# Editing a minibinder against a polymerase beta nucleotidyltransferase domain

The target is a bacterial polymerase beta nucleotidyltransferase domain-containing protein.

Target sequence: MYGLLDKDIDYIIDALNKFPQIEKGIIFGSRAMGNYKKGSDIDLAIIGGKITNNVLYDLHDYINEIYPLPYFFDILYYDDIINENLKKHIDDFGKIVYERN

Starting binder: MSLEELAEEIAEALERKYKDLLKGYKLADVDARYVKLRSKSEPVLFATYIFEDKNDDAIIIKVTLDEDNNITLAIFDSKKEEYVEIKMNYKELQ

In silico complex, binder last:
Amino acid sequence: MYGLLDKDIDYIIDALNKFPQIEKGIIFGSRAMGNYKKGSDIDLAIIGGKITNNVLYDLHDYINEIYPLPYFFDILYYDDIINENLKKHIDDFGKIVYERN
Amino acid sequence: MSLEELAEEIAEALERKYKDLLKGYKLADVDARYVKLRSKSEPVLFATYIFEDKNDDAIIIKVTLDEDNNITLAIFDSKKEEYVEIKMNYKELQ
Repeated sequence: MYGLLDKDIDYIIDALNKFPQIEKGIIFGSRAMGNYKKGSDIDLAIIGGKITNNVLYDLHDYINEIYPLPYFFDILYYDDIINENLKKHIDDFGKIVYERN
Repeated sequence: MSLEELAEEIAEALERKYKDLLKGYKLADVDARYVKLRSKSEPVLFATYIFEDKNDDAIIIKVTLDEDNNITLAIFDSKKEEYVEIKMNYKELQ
């Protein structure tokens, strides 16, 4: 799914779940569109109530450093997105992989 | 040493150290960048090496290298669908 194993998706879910401010995680970019390369970055948009810069930095370090996936994660906070084309891309082609209960 | 020179040096070291794993594979792509992590005082090298065989199967190796020459390798083998994490000092890779 998106060029990722089920256990890769489970890792992403587990990582996002550690941060209570995060309500949704959305894969976008080449993996969501199906035109990725084998080693393509994972573009991940997060949605949640007033996610601070500290939360973003901690997530970025955690997901990129701690778990041994062979991919680099590009993390964006959805509410910070100003570029209309990027926001439309996420809205139109983004794939929800995590929703908090 | 430039980012490109370091990335090449690491690629050569990987091919030497993991020659049995990489037999039948060729280096098809490299993406190397410096990343500032909050946990580190200096930027950390993140480099992804994609090795492919004639059947379009892949060995993907993500390398992190910090200022103290600590290396972490995350190795993915697409045929086995297995991940291996290996930690070492850069001197051990060379």

All structures and binding outcomes here are computed predictions, not measurements.

## Step 1: Phe76Tyr

Q: Will Phe76Tyr let the binder engage the target more strongly?

A: No, less strongly, by prediction. On binder strand 4, Phe76 rests against target Leu5 and Pro70. Tyrosine adds a hydroxyl beside these nonpolar residues, but the variant has no reliable pose to explain the loss. The starting design remains the baseline.

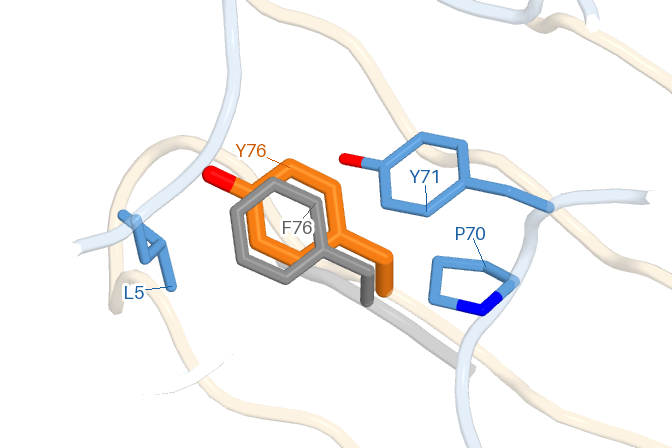
Phe76Tyr, with the old side chain gray, the new one orange, and target Leu5, Pro70 and Tyr71 blue. Dashes in these pictures mark polar contacts in a single prediction; a bond that most other predictions lack is treated as absent in the text.

## Step 2: Ile50Val + Tyr83Phe

Q: How does Ile50Val + Tyr83Phe stack up against the baseline?

A: Behind it on predicted binding. Binder Ile50 (strand 2) touches target Gly39, while binder Tyr83 (strand 5) hydrogen-bonds to target Asp8. Phenylalanine lacks the necessary hydroxyl, a possible cause, though the pose is uncertain and the edits come together.

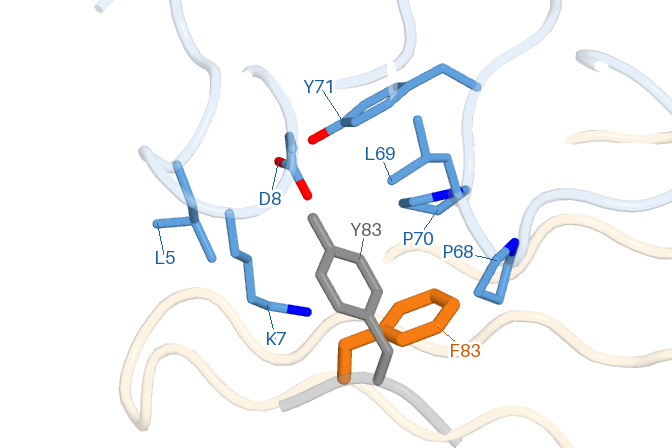
Tyr83Phe among target residues including Leu5, Lys7 and Asp8.

## Step 3: Glu85Met

Q: Is binding enhanced by Glu85Met?

A: Yes, predicted binding is greatly enhanced. On binder strand 5, Glu85 only grazes target Ile66 and Pro68, whereas methionine settles against both and Tyr67. A flexible, nonpolar chain probably suits this hydrophobic patch better than a charge does. This variant becomes the baseline.

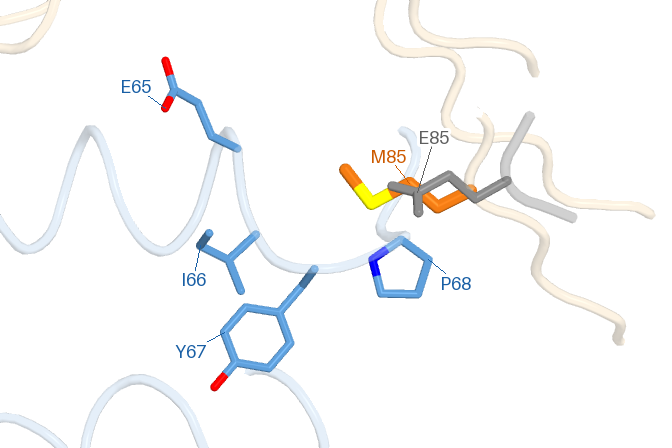
Glu85Met beside target Glu65, Ile66, Tyr67 and Pro68.

## Step 4: Tyr83Arg

Q: What is the predicted effect of Tyr83Arg on binding?

A: Strongly negative. Binder Tyr83 lies against target Leu5, Lys7, Asp8, Tyr11 and Pro68 and hydrogen-bonds to Asp8. Arginine offers only a salt bridge to that aspartate, apparently a poor trade for the ring's broad packing.

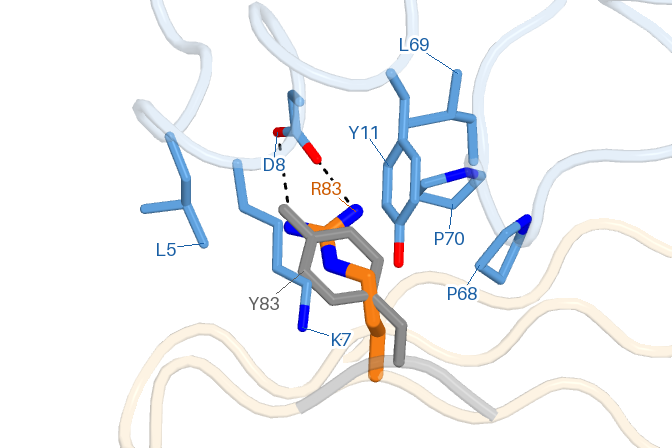
Tyr83Arg with target residues including Asp8, Tyr11 and Pro68.

## Step 5: Arg33Glu + Asp56Ala + Phe76Gly

Q: Is Arg33Glu + Asp56Ala + Phe76Gly deleterious to binding?

A: Yes, it is predicted to be highly deleterious. Binder Arg33 (strand 1) and Asp56 (strand 3) form salt bridges with target Asp41 and Lys38, respectively. The edits reverse one charge, erase the other and remove the Phe76 ring. Any could matter, and no dependable pose emerges.

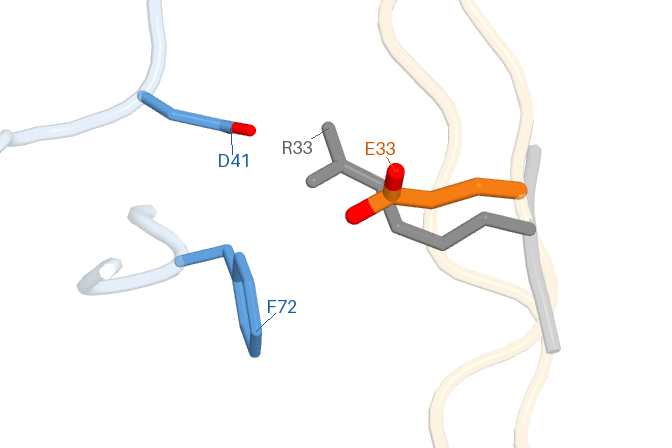
Arg33Glu near target Asp41 and Phe72.

## Step 6: Lys62Tyr + Phe76Tyr + Met85Asp

Q: Will Lys62Tyr + Phe76Tyr + Met85Asp let the binder engage more strongly?

A: No, far less strongly in the model. Binder Lys62 (strand 3) hydrogen-bonds to the target backbone at Asn64, Leu69 and Tyr71, a network tyrosine is unlikely to reproduce. Aspartate also returns a charge to position 85. With the pose unsettled, both explanations are tentative.

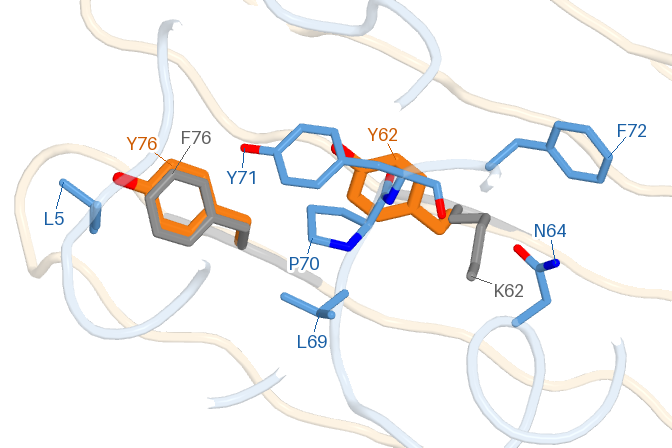
Lys62Tyr + Phe76Tyr laid onto the earlier design's pose, near target Leu5, Asn64 and Pro70.

## Step 7: Thr48Val + Glu52Tyr + Met85Leu

Q: How does Thr48Val + Glu52Tyr + Met85Leu compare with the baseline?

A: Far behind it on computed binding. On binder strand 2, Val48 gains contact with target Phe72, but Tyr52 replaces a salt bridge to target Lys38 with packing. Binder Leu85 merely skims the patch methionine covers, hinting that shape matters there as well as hydrophobicity.

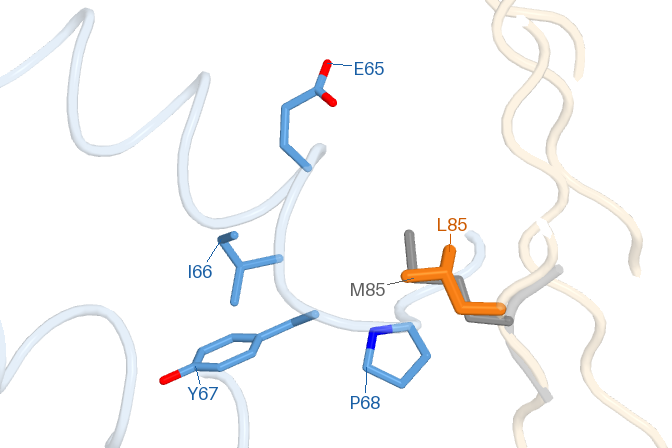
Met85Leu beside target Glu65, Ile66, Tyr67 and Pro68.

## Step 8: Ser78Glu

Q: Does Ser78Glu enhance binding?

A: No, predicted binding is essentially unaltered. Ser78, in a binder loop, has no lasting target contact, while glutamate forms a salt bridge with target Lys38. Binder Arg38 meanwhile loses its bridge to target Asp58, perhaps cancelling the gain. The baseline stays.

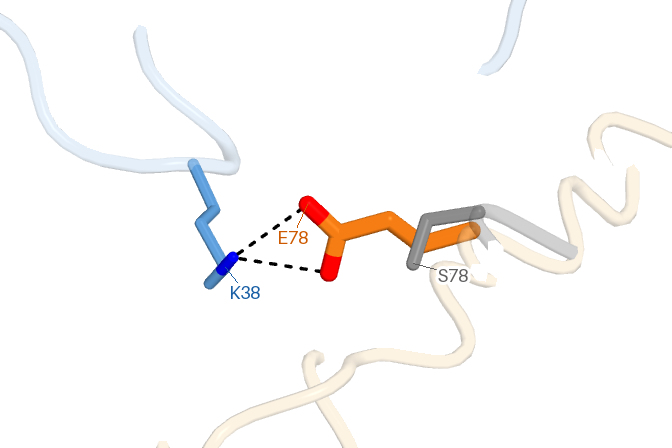
Ser78Glu and target Lys38.

## Step 9: Tyr83Glu

Q: What is the expected effect of Tyr83Glu on binding?

A: Negative. Glutamate still touches target Leu5 and Lys7 but gives up the ring's contacts with target Tyr11 and Pro68. It also replaces the hydrogen bond to target Asp8 with a nearby like charge, which probably repels.

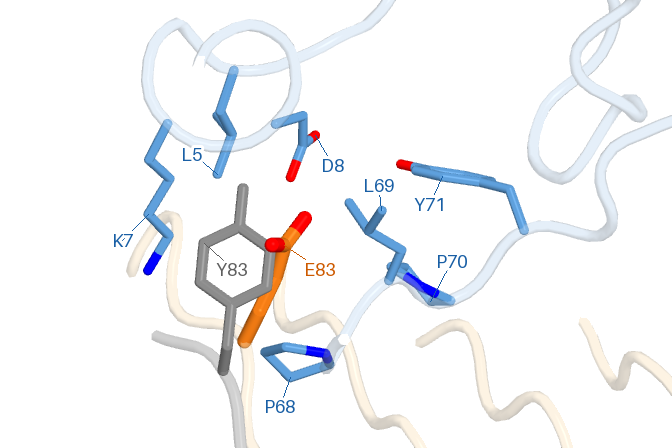
Tyr83Glu among target residues including Leu5, Lys7 and Asp8.

## Step 10: Arg33His + Ser39Arg + Val84Ile

Q: Is Arg33His + Ser39Arg + Val84Ile deleterious to binding?

A: Yes, severely so in the prediction. Binder His33 keeps contact with target Phe72 but loses the salt bridge to Asp41, a plausible cost. The binder's loop residue Arg39 gains a bridge to target Glu65, and position 84 (strand 5) makes no stable contact either way.

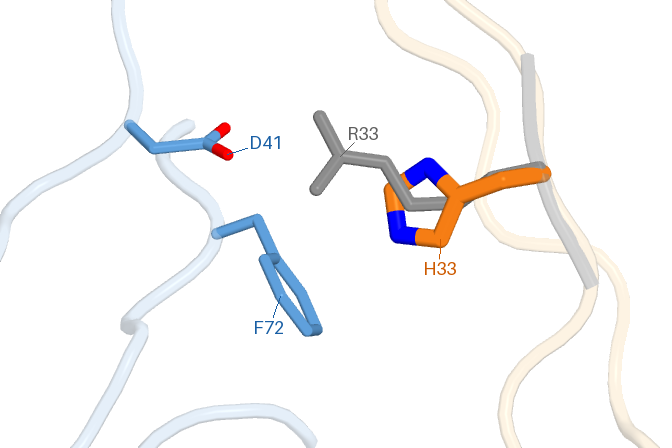
Arg33His near target Asp41 and Phe72.

## Step 11: Ile50Val + Ala74Val + Ser78Glu

Q: Will Ile50Val + Ala74Val + Ser78Glu let the binder engage more strongly?

A: Yes, more strongly, as modelled. On binder strand 4, Ala74 touches only target Pro68, whereas valine also reaches Leu69 and Pro70. Binder Val50 eases away from target Gly39, and binder Glu78 takes over from Glu52 and Asp56 in bridging to target Lys38. Since Ser78Glu alone is neutral, the fuller packing of Val74 is a likely but unproven cause. All three edits join the baseline.

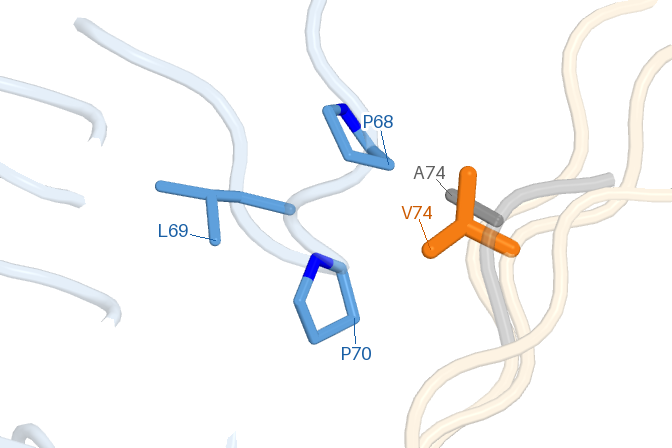
Ala74Val against target Pro68, Leu69 and Pro70.

## Step 12: Glu81Gln

Q: How does Glu81Gln stack up against the baseline?

A: Behind it on expected binding. Binder Glu81 (strand 5) leans on target Leu5 and makes a backbone hydrogen bond with target Lys7. Glutamine loses the bond and most of the packing, so the charge may help position this residue.

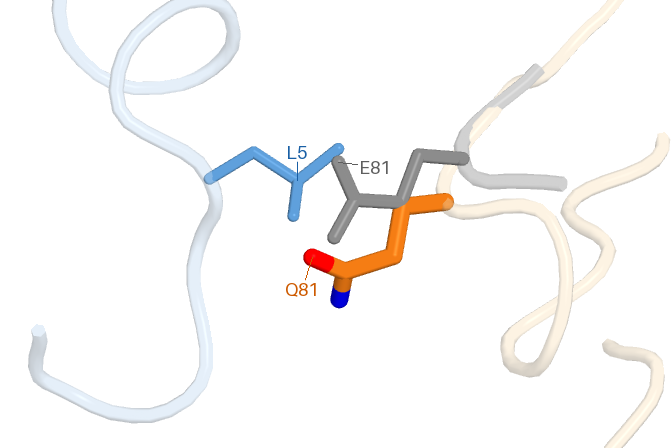
Glu81Gln next to target Leu5.

## Step 13: Phe46Arg + Phe76Tyr

Q: Is binding enhanced by Phe46Arg + Phe76Tyr?

A: Yes, predicted binding is enhanced. On binder strand 2, Arg46 preserves phenylalanine's contacts with target Asn64 and Phe72 and adds a salt bridge to Glu65. Binder Tyr76 still meets target Leu5 and Pro70. Phe76Tyr alone loses in step 1, so arginine probably drives the gain, although the background differs. Both edits carry forward.

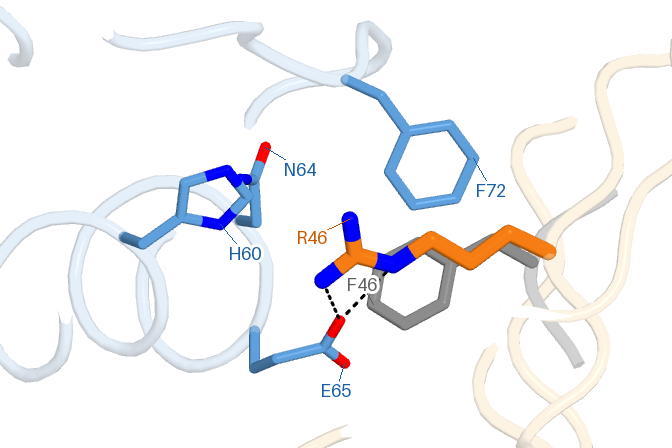
Phe46Arg with target His60, Asn64, Glu65 and Phe72.

## Step 14: Ala58Val + Lys62Tyr + Tyr83Leu

Q: What is the computed effect of Ala58Val + Lys62Tyr + Tyr83Leu on binding?

A: Sharply negative. Binder Ala58 (strand 3) sits against target Lys38, where valine adds bulk. The other edits remove the amine that bonds to the target backbone and the hydroxyl that bonds to target Asp8. The variant cannot be placed reliably, leaving the cause open.

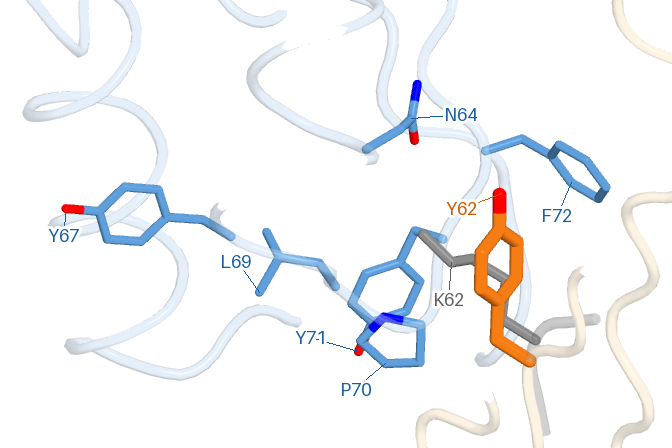
Lys62Tyr among target residues including Asn64, Leu69 and Tyr71.

## Step 15: Ile60Met + Met85Arg

Q: Is Ile60Met + Met85Arg deleterious to binding?

A: Yes, the predicted loss is large. On binder strand 3, Met60 keeps contact with target Lys38 but exchanges Gly39 for Tyr71. Binder Arg85 still touches target Pro68 and adds a hydrogen bond to the backbone of target Ile66. Placing a charge on that hydrophobic patch may cost more than the bond returns.

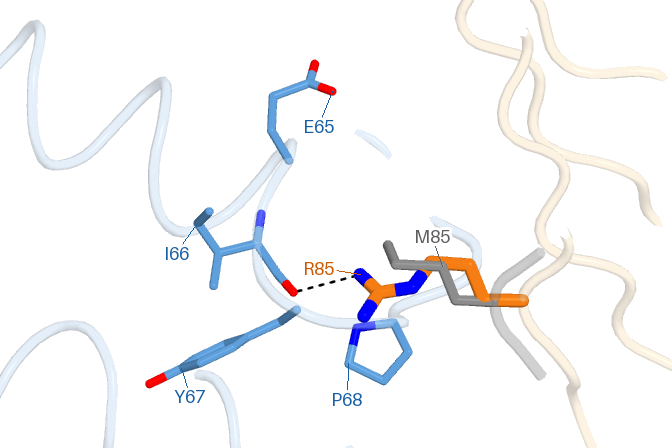
Met85Arg beside target Glu65, Ile66, Tyr67 and Pro68.

## Step 16: Arg46Phe + Lys62Arg

Q: Will Arg46Phe + Lys62Arg let the binder engage more strongly?

A: No, far less strongly, by prediction. Restoring binder Phe46 removes the salt bridge to target Glu65. Binder Arg62 bonds to the target backbone at Asn64 and Tyr71 instead of Asn64 and Leu69, and stops packing against Tyr71 and Phe72. Its broader tip may fit poorly, though either edit could be responsible.

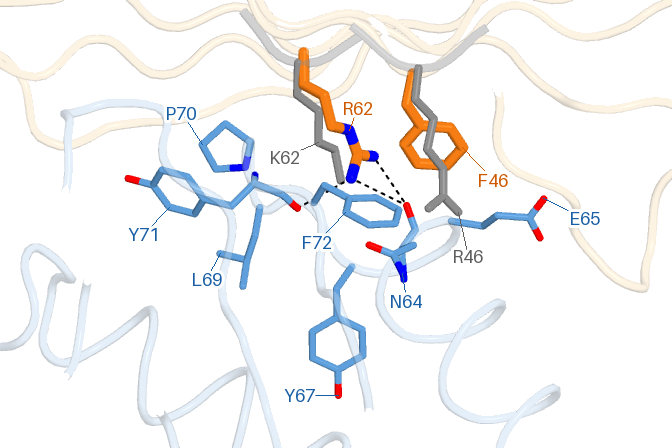
Arg46Phe + Lys62Arg with target residues including Asn64, Glu65, Leu69 and Phe72.

## Step 17: Arg38Leu + Arg46Ala

Q: Where does Arg38Leu + Arg46Ala stand against the baseline?

A: Behind it on modelled binding. In a binder loop, Leu38 stays against target Tyr57 but loses arginine's hydrogen bond to Asn54. Binder Ala46 touches target Phe72 but no longer reaches Asn64 or Glu65. Both lost polar links may contribute.

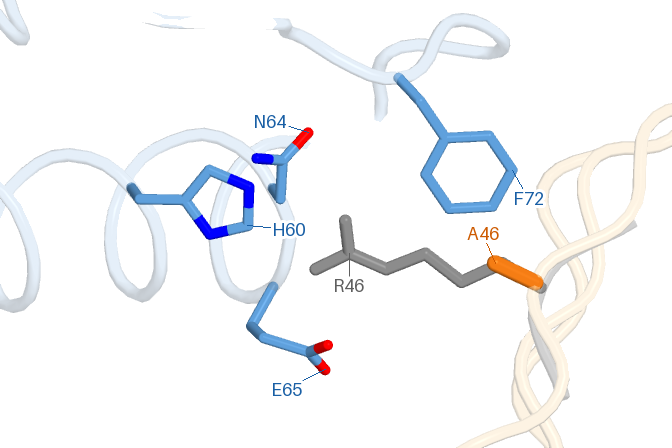
Arg46Ala with target His60, Asn64, Glu65 and Phe72.

## What this target wants from a binder

The best design carries Phe46Arg + Ile50Val + Ala74Val + Phe76Tyr + Ser78Glu + Glu85Met and is predicted to bind far better than the start.

Final binder: MSLEELAEEIAEALERKYKDLLKGYKLADVDARYVKLRSKSEPVLRATYVFEDKNDDAIIIKVTLDEDNNITLVIYDEKKEEYVMIKMNYKELQ

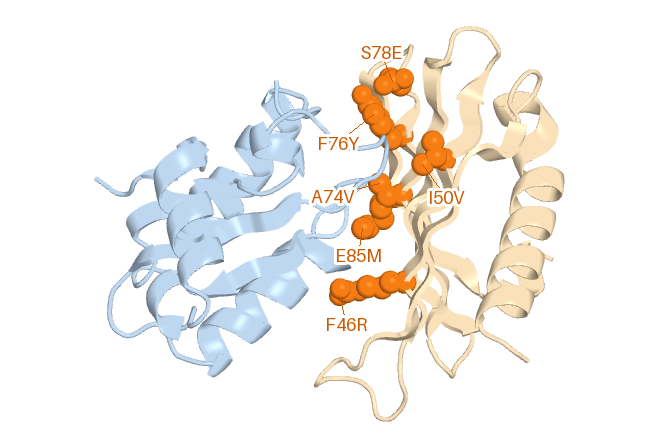
The final complex, with the target pale blue, the binder pale orange and side chains that differ from the start as orange spheres.

The predictions favor close packing along the target stretch from Ile66 to Phe72. The clearest evidence supports methionine at binder position 85, with valine at 74 a probable help. Binder position 83 suits tyrosine, which combines broad packing with a hydrogen bond to target Asp8, and position 81 prefers glutamate to glutamine.

Combined edits suggest keeping binder Lys62 for its bonds to the target backbone, and binder Arg33 and Arg46 opposite target Asp41 and Glu65.

The predictions disfavor charges at binder positions 83 and 85, and every variant with a bulkier residue at 62 fares much worse. A new salt bridge is no guarantee of progress: it appears most useful when the existing packing at that position survives.